# A nanobody against a Symbiobacterium DUF3168 protein

The nanobody covers a helical face near the N-terminus of a DUF3168 domain-containing protein from Symbiobacterium, together with the adjoining short strand and loops. Nothing here has been assayed: structures and binding effects alike are computed predictions.

Target: MEIAVRAHLINDPAVQALVDTRIYPDVLPQGVVYPAIRYHRIDTPRVYTKGGYAGLSRPRLQIDCYATTYVAVRNLAAAVRAAMERYPGPAVCENEQDGYEETPDPPVYVRTLEFRIWHRE

Starting nanobody: QVQLQESGGGLVQAGGSLRLSCAASGSTDNIIFSGWYRQAPGKQRELVAAINRGGYAYYANSVKGRFTISRDNAANTVYLQMNSLKPEDTAVYYCNVLVLEGSNYSEDYWGQGTQVTVSS

The two are predicted to dock like this:
Amino acid sequence: MEIAVRAHLINDPAVQALVDTRIYPDVLPQGVVYPAIRYHRIDTPRVYTKGGYAGLSRPRLQIDCYATTYVAVRNLAAAVRAAMERYPGPAVCENEQDGYEETPDPPVYVRTLEFRIWHRE
Amino acid sequence: QVQLQESGGGLVQAGGSLRLSCAASGSTDNIIFSGWYRQAPGKQRELVAAINRGGYAYYANSVKGRFTISRDNAANTVYLQMNSLKPEDTAVYYCNVLVLEGSNYSEDYWGQGTQVTVSS
Repeated sequence: MEIAVRAHLINDPAVQALVDTRIYPDVLPQGVVYPAIRYHRIDTPRVYTKGGYAGLSRPRLQIDCYATTYVAVRNLAAAVRAAMERYPGPAVCENEQDGYEETPDPPVYVRTLEFRIWHRE
Repeated sequence: QVQLQESGGGLVQAGGSLRLSCAASGSTDNIIFSGWYRQAPGKQRELVAAINRGGYAYYANSVKGRFTISRDNAANTVYLQMNSLKPEDTAVYYCNVLVLEGSNYSEDYWGQGTQVTVSS
């Protein structure tokens, strides 16, 4: 699931124009260039039927957008949201958190999006 | 640190096949993502195929059904089998890996690029 989402975002023209390939699982590189994206899986509920496990899961993916200005992080988050609306999983945005300035170094704006994704195993 | 050596590019007629190889050397144990990108002049870079540590593969819609990514863990080599090639597949192809070093960071490593030219 994550590999397909990462590739989808990388290949989205609006997202690529903002972050190039700077989309990272779990942690950002030291000295990362902003804007950049981090993502991680929050959970992976499995879908069950009367006959047992259906081979389908509904992972929730957190996508963190980072930028050095408020306008830049807003634009990146909008591009990511629009790209994910086109994700063929499908994907549904379940939560959006406004950006804030708390990061290790240097201070940056962060906008966090959470998506529920349908994934066939 | 990781070094990548690409090979297998060249000139081929439409409908033909090529197999690209990306041999990794150095600290290869923590490669979590291996991918093939392509870029034609005046176009955006496109991730065409990728494979993660668990063996799950991704293909761009433009190549799905024609290209196959695979990995030989013993040789630390990732392959891209390209079948039914079209002139639109003409580009420089780049191998890329992500390495997770401990819990602290990811690093990108890129190959030099190999030209693929598909004549009509």

Numbering is sequential along each chain, with no antibody scheme. Initially, the binder's framework lies along the target from Ala7 to Thr21, CDR1 and CDR2 meet target Ile3, and CDR3 reaches the stretch from Pro25 to Gln30. Each candidate is compared with the parent sequence, the best design up to that point.

## The target's strand and Asp26

Scoring I32Y suggests better binding to the target. In CDR1, Ile32 only grazes target Pro25, whereas tyrosine packs against it, a common pairing of aromatic and proline rings. Binder Ser106 also gains a hydrogen bond to the backbone of target Val27. The substitution is kept.

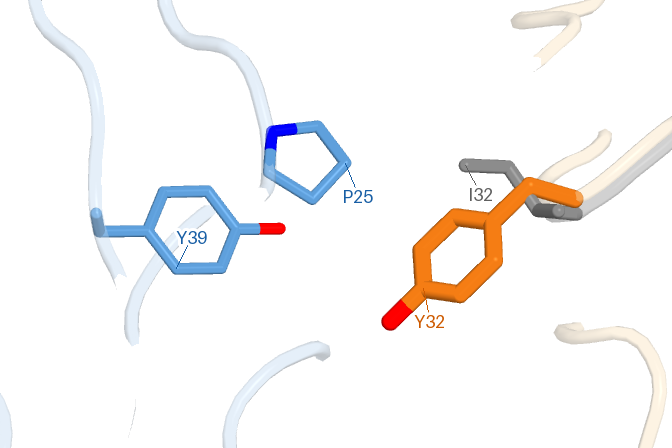
I32Y beside target Pro25 and Tyr39, with the old side chain gray, the new one orange and target residues blue. Dashes in these pictures mark polar contacts in a single prediction; some don't hold up in repeat predictions, and the text doesn't count them.

In the L100R variant, the predicted interaction is strengthened. This CDR3 position trades packing on target Pro25 for packing on Val27 and a salt bridge with Asp26. Pairing with that acidic side chain probably explains the gain, and Arg100 joins the parent sequence.

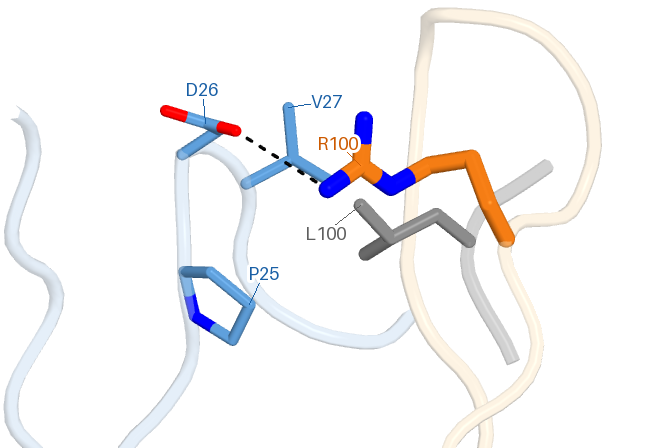
L100R with target Pro25, Asp26 and Val27.

## CDR2 and the CDR3 loop

Swapped into the parent sequence, N52K/A57T/R100K impairs modelled binding. Lys52 packs on target Ile3 and Thr57 brushes it, while binder Tyr58 loses target Ala4. Lys100 keeps the bridge to target Asp26 but packs on Pro25 instead of Val27. With contacts both gained and lost, the cause is unclear.

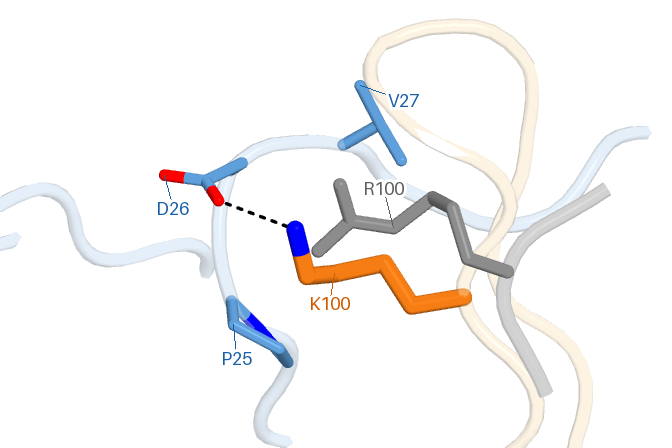
R100K with target Pro25, Asp26 and Val27.

Introducing I51Y/L98W/S103W sharply lowers predicted affinity, and the complex can no longer be modelled reliably. In the parent sequence, Leu98 now rests against target Tyr24, while Ile51 and Ser103 are peripheral. Three bulky aromatics may be too much to accommodate, but none can be singled out.

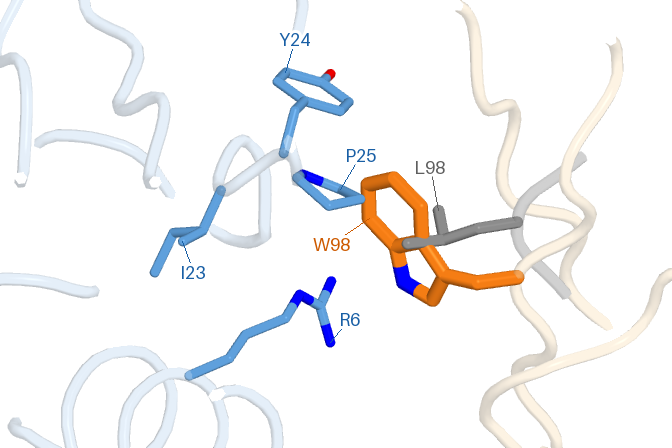
L98W among target Arg6, Ile23, Tyr24 and Pro25.

The calculation for I51M suggests essentially unchanged binding. Ile51 in CDR2 only skims target Ile3, and methionine makes no lasting contact, so little seems to be at stake. The parent sequence keeps isoleucine.

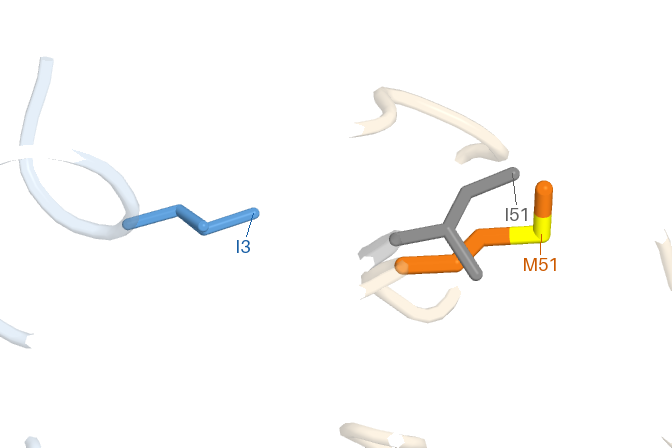
I51M near target Ile3.

In the L98T/S103I variant, the predicted interaction is greatly weakened, again without a dependable binding mode to inspect. Threonine is shorter and more polar than leucine and may cover target Tyr24 poorly, although Ile103, replacing a serine at the edge of target Val27, could also be responsible.

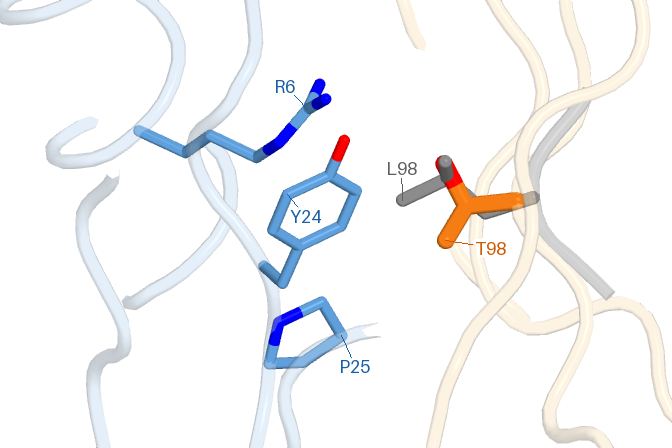
L98T with target Arg6, Tyr24 and Pro25.

Placed in the parent sequence, Y56S/A57T boosts computed binding. Serine gives up most of the tyrosine's packing on target Ile3, Thr57 gains a glancing contact there, and binder Tyr58 leaves target Ala4. These contacts do not explain the improvement. Both CDR2 substitutions are carried forward.

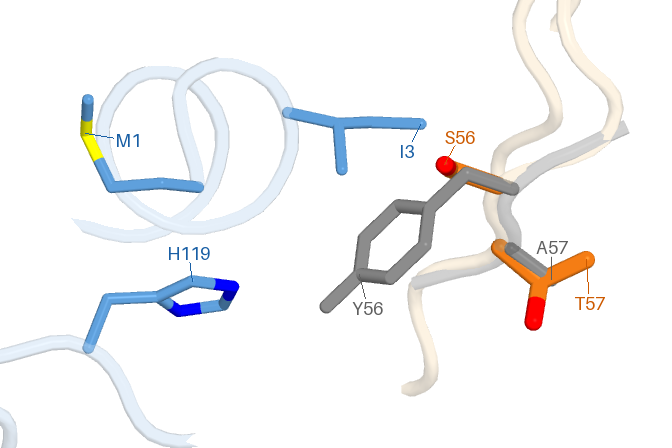
Y56S/A57T with target Met1, Ile3 and His119.

## The loop around target Val27

Introducing S106D lowers predicted affinity. Serine packs on target Val27 and hydrogen-bonds to its backbone, whereas aspartate sits loosely along the loop. Binder Arg100 also lets go of Val27, gaining a bond to the Pro25 backbone. A carboxylate cannot donate a hydrogen bond as a hydroxyl can, which may account for the decline.

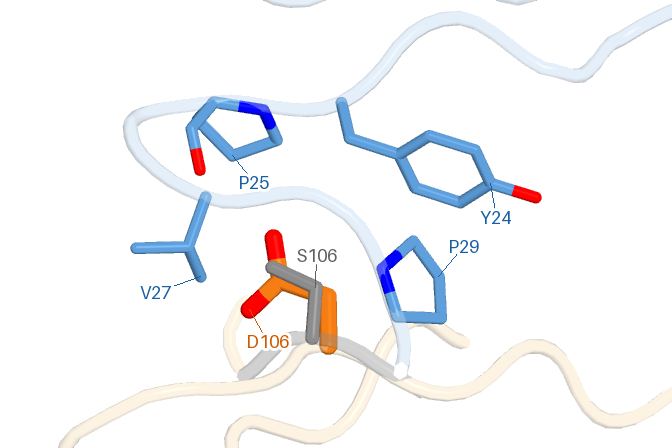
S106D with target Tyr24, Pro25, Val27 and Pro29.

Scoring S103N/S106K suggests poorer binding. Asn103 remains marginal, like the serine before it, but Lys106 finds no stable partner. Both the backbone bond to target Val27 and Arg100's packing there disappear, making position 106 the likelier cause.

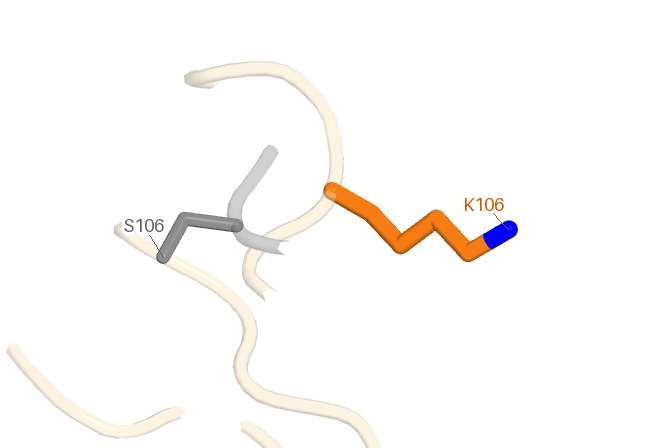
S106K, with the old binder laid onto the new pose and no target residue near enough to draw.

In the S103T/Y105H/D108G variant, the modelled interaction is weakened. His105 packs on target Gln30, which tyrosine only brushed, and binder Glu107 bonds to that residue's backbone. However, positions 103 and 108 lose their light contacts, and Ser106 loses its bond to target Val27, perhaps the more costly change.

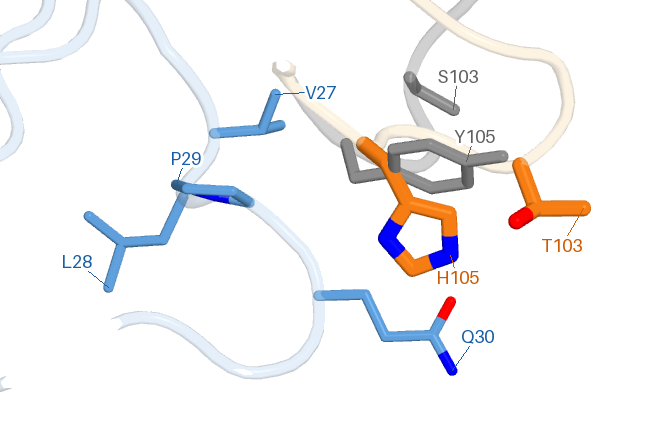
Y105H and S103T with target Val27, Leu28, Pro29 and Gln30.

Swapped into the parent sequence, S106E impairs predicted binding. Glutamate reaches target Pro25 but forfeits the Val27 hydrogen bond, and binder Arg100 shifts as it does with aspartate. The extra length apparently cannot make up for the missing donor.

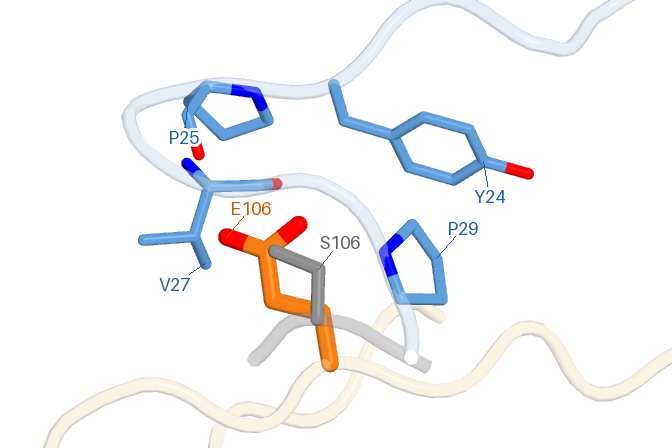
S106E with target Tyr24, Pro25, Val27 and Pro29.

Introducing S106T keeps predicted affinity about level. Threonine loses serine's packing on target Val27 but retains the backbone hydrogen bond, suggesting that the bond matters more. Ser106 stays in the parent sequence.

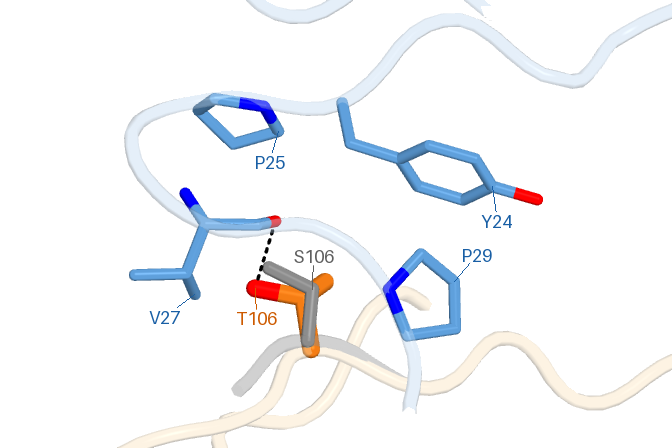
S106T with target Tyr24, Pro25, Val27 and Pro29.

## Between the strand and the helix

Modelling Y32H/L98I suggests little change in binding. His32 drops the contact with target Pro25, while Ile98 moves onto that proline from Tyr24, and binder Arg100 loses its packing on Val27. One substitution may be compensating for the other. Neither is adopted.

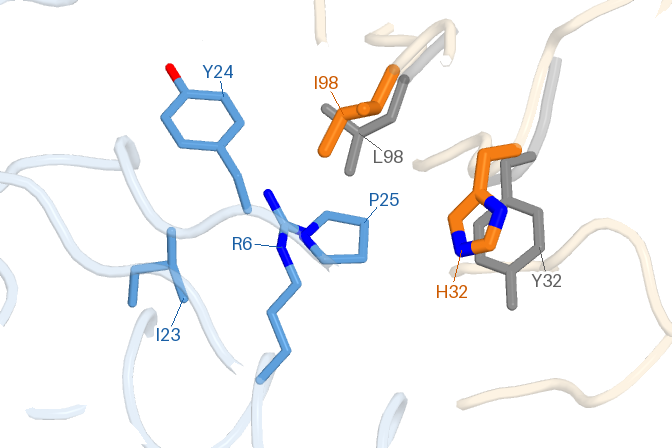
L98I and Y32H with target Arg6, Ile23, Tyr24 and Pro25.

In the F33D variant, the predicted interaction is weakened. Phe33 in CDR1 packs on target Ile3, whereas aspartate only grazes target Tyr39. A charged group is probably a poor neighbor for this hydrophobic patch, even though binder Tyr37 gains a hydrogen bond to target Arg6 and Tyr58 regains target Ala4.

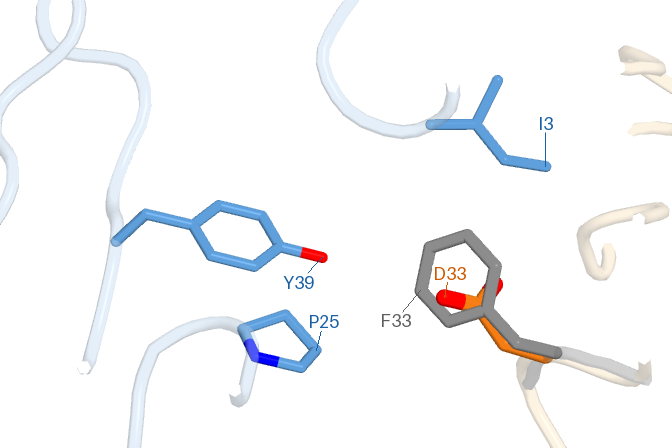
F33D with target Ile3, Pro25 and Tyr39.

## Target Ile3 and the Asp26 to Gln30 loop

Put back into the parent sequence, the original residues of T57A/R100L impair computed binding. Ala57 loses a faint contact with target Ile3, and Leu100 can neither bridge to Asp26 nor maintain the packing on Val27. Given the earlier result for L100R alone, losing arginine is the likely cause.

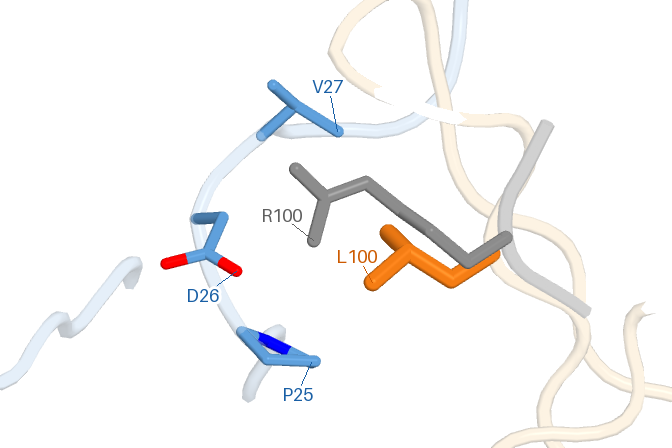
R100L with target Pro25, Asp26 and Val27.

Introducing N52V/Y105P/S106N raises predicted affinity. Val52 packs on target Ile3, which asparagine hardly reached, though binder Phe33 loses that contact. Pro105 settles against target Pro29 and Gln30. Asn106 packs on target Tyr24 and Pro29, and bonds to the backbone at both Pro25 and Val27, plausibly because its amide offers two donor hydrogens. Binder Asp108 also closes onto Tyr24. All three substitutions are kept, and their contributions cannot be separated.

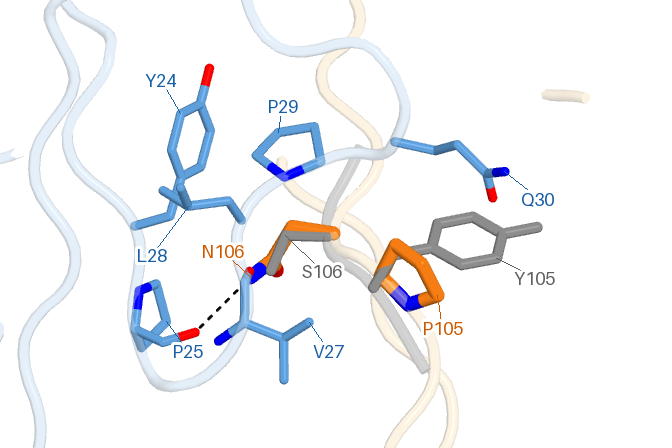
S106N and Y105P along target Tyr24, Pro25 and Val27 to Gln30.

## The whole interface

This last candidate is the best overall. It carries I32Y/N52V/Y56S/A57T/L100R/Y105P/S106N and is predicted to bind far better than the starting nanobody, with a confidently modelled interface.

Final nanobody: QVQLQESGGGLVQAGGSLRLSCAASGSTDNIYFSGWYRQAPGKQRELVAAIVRGGSTYYANSVKGRFTISRDNAANTVYLQMNSLKPEDTAVYYCNVLVREGSNPNEDYWGQGTQVTVSS

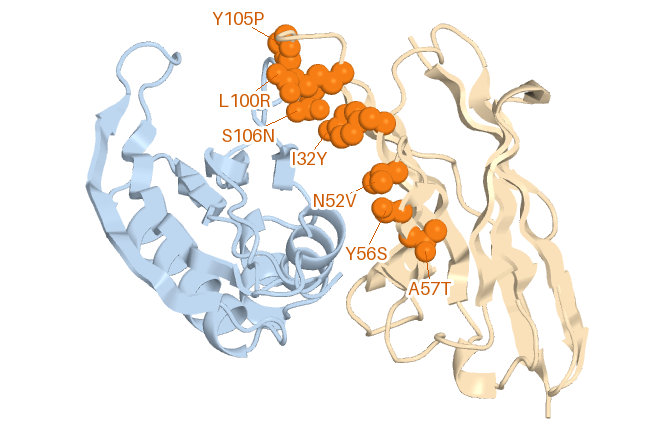
The final complex, with the target pale blue, the binder pale orange and side chains that differ from the start as orange spheres.

The framework contacts persist, although no candidate tests them. Binder Tyr37, Gln44, Leu47 and Trp110 cover the target from Ala7 to Thr21, and Arg45 forms a salt bridge with target Asp20.

Among the positions varied, the predictions favor tyrosine at binder position 32 against target Pro25, and arginine at 100 beside target Asp26. At 106 they favor a compact, neutral hydrogen-bond donor for the Val27 backbone: serine, threonine or, in the final combination, asparagine. Leucine or isoleucine at 98 appears to suit the target's strand. Hydrophobic residues around target Ile3, such as binder Val52, and Pro105 against target Pro29 and Gln30 are also favored, though those two are supported only in combination.

The predictions argue against charge at 106, aspartate at 33 and leucine at 100. They also warn against pairing tryptophan or threonine at 98 with a large hydrophobic residue at 103.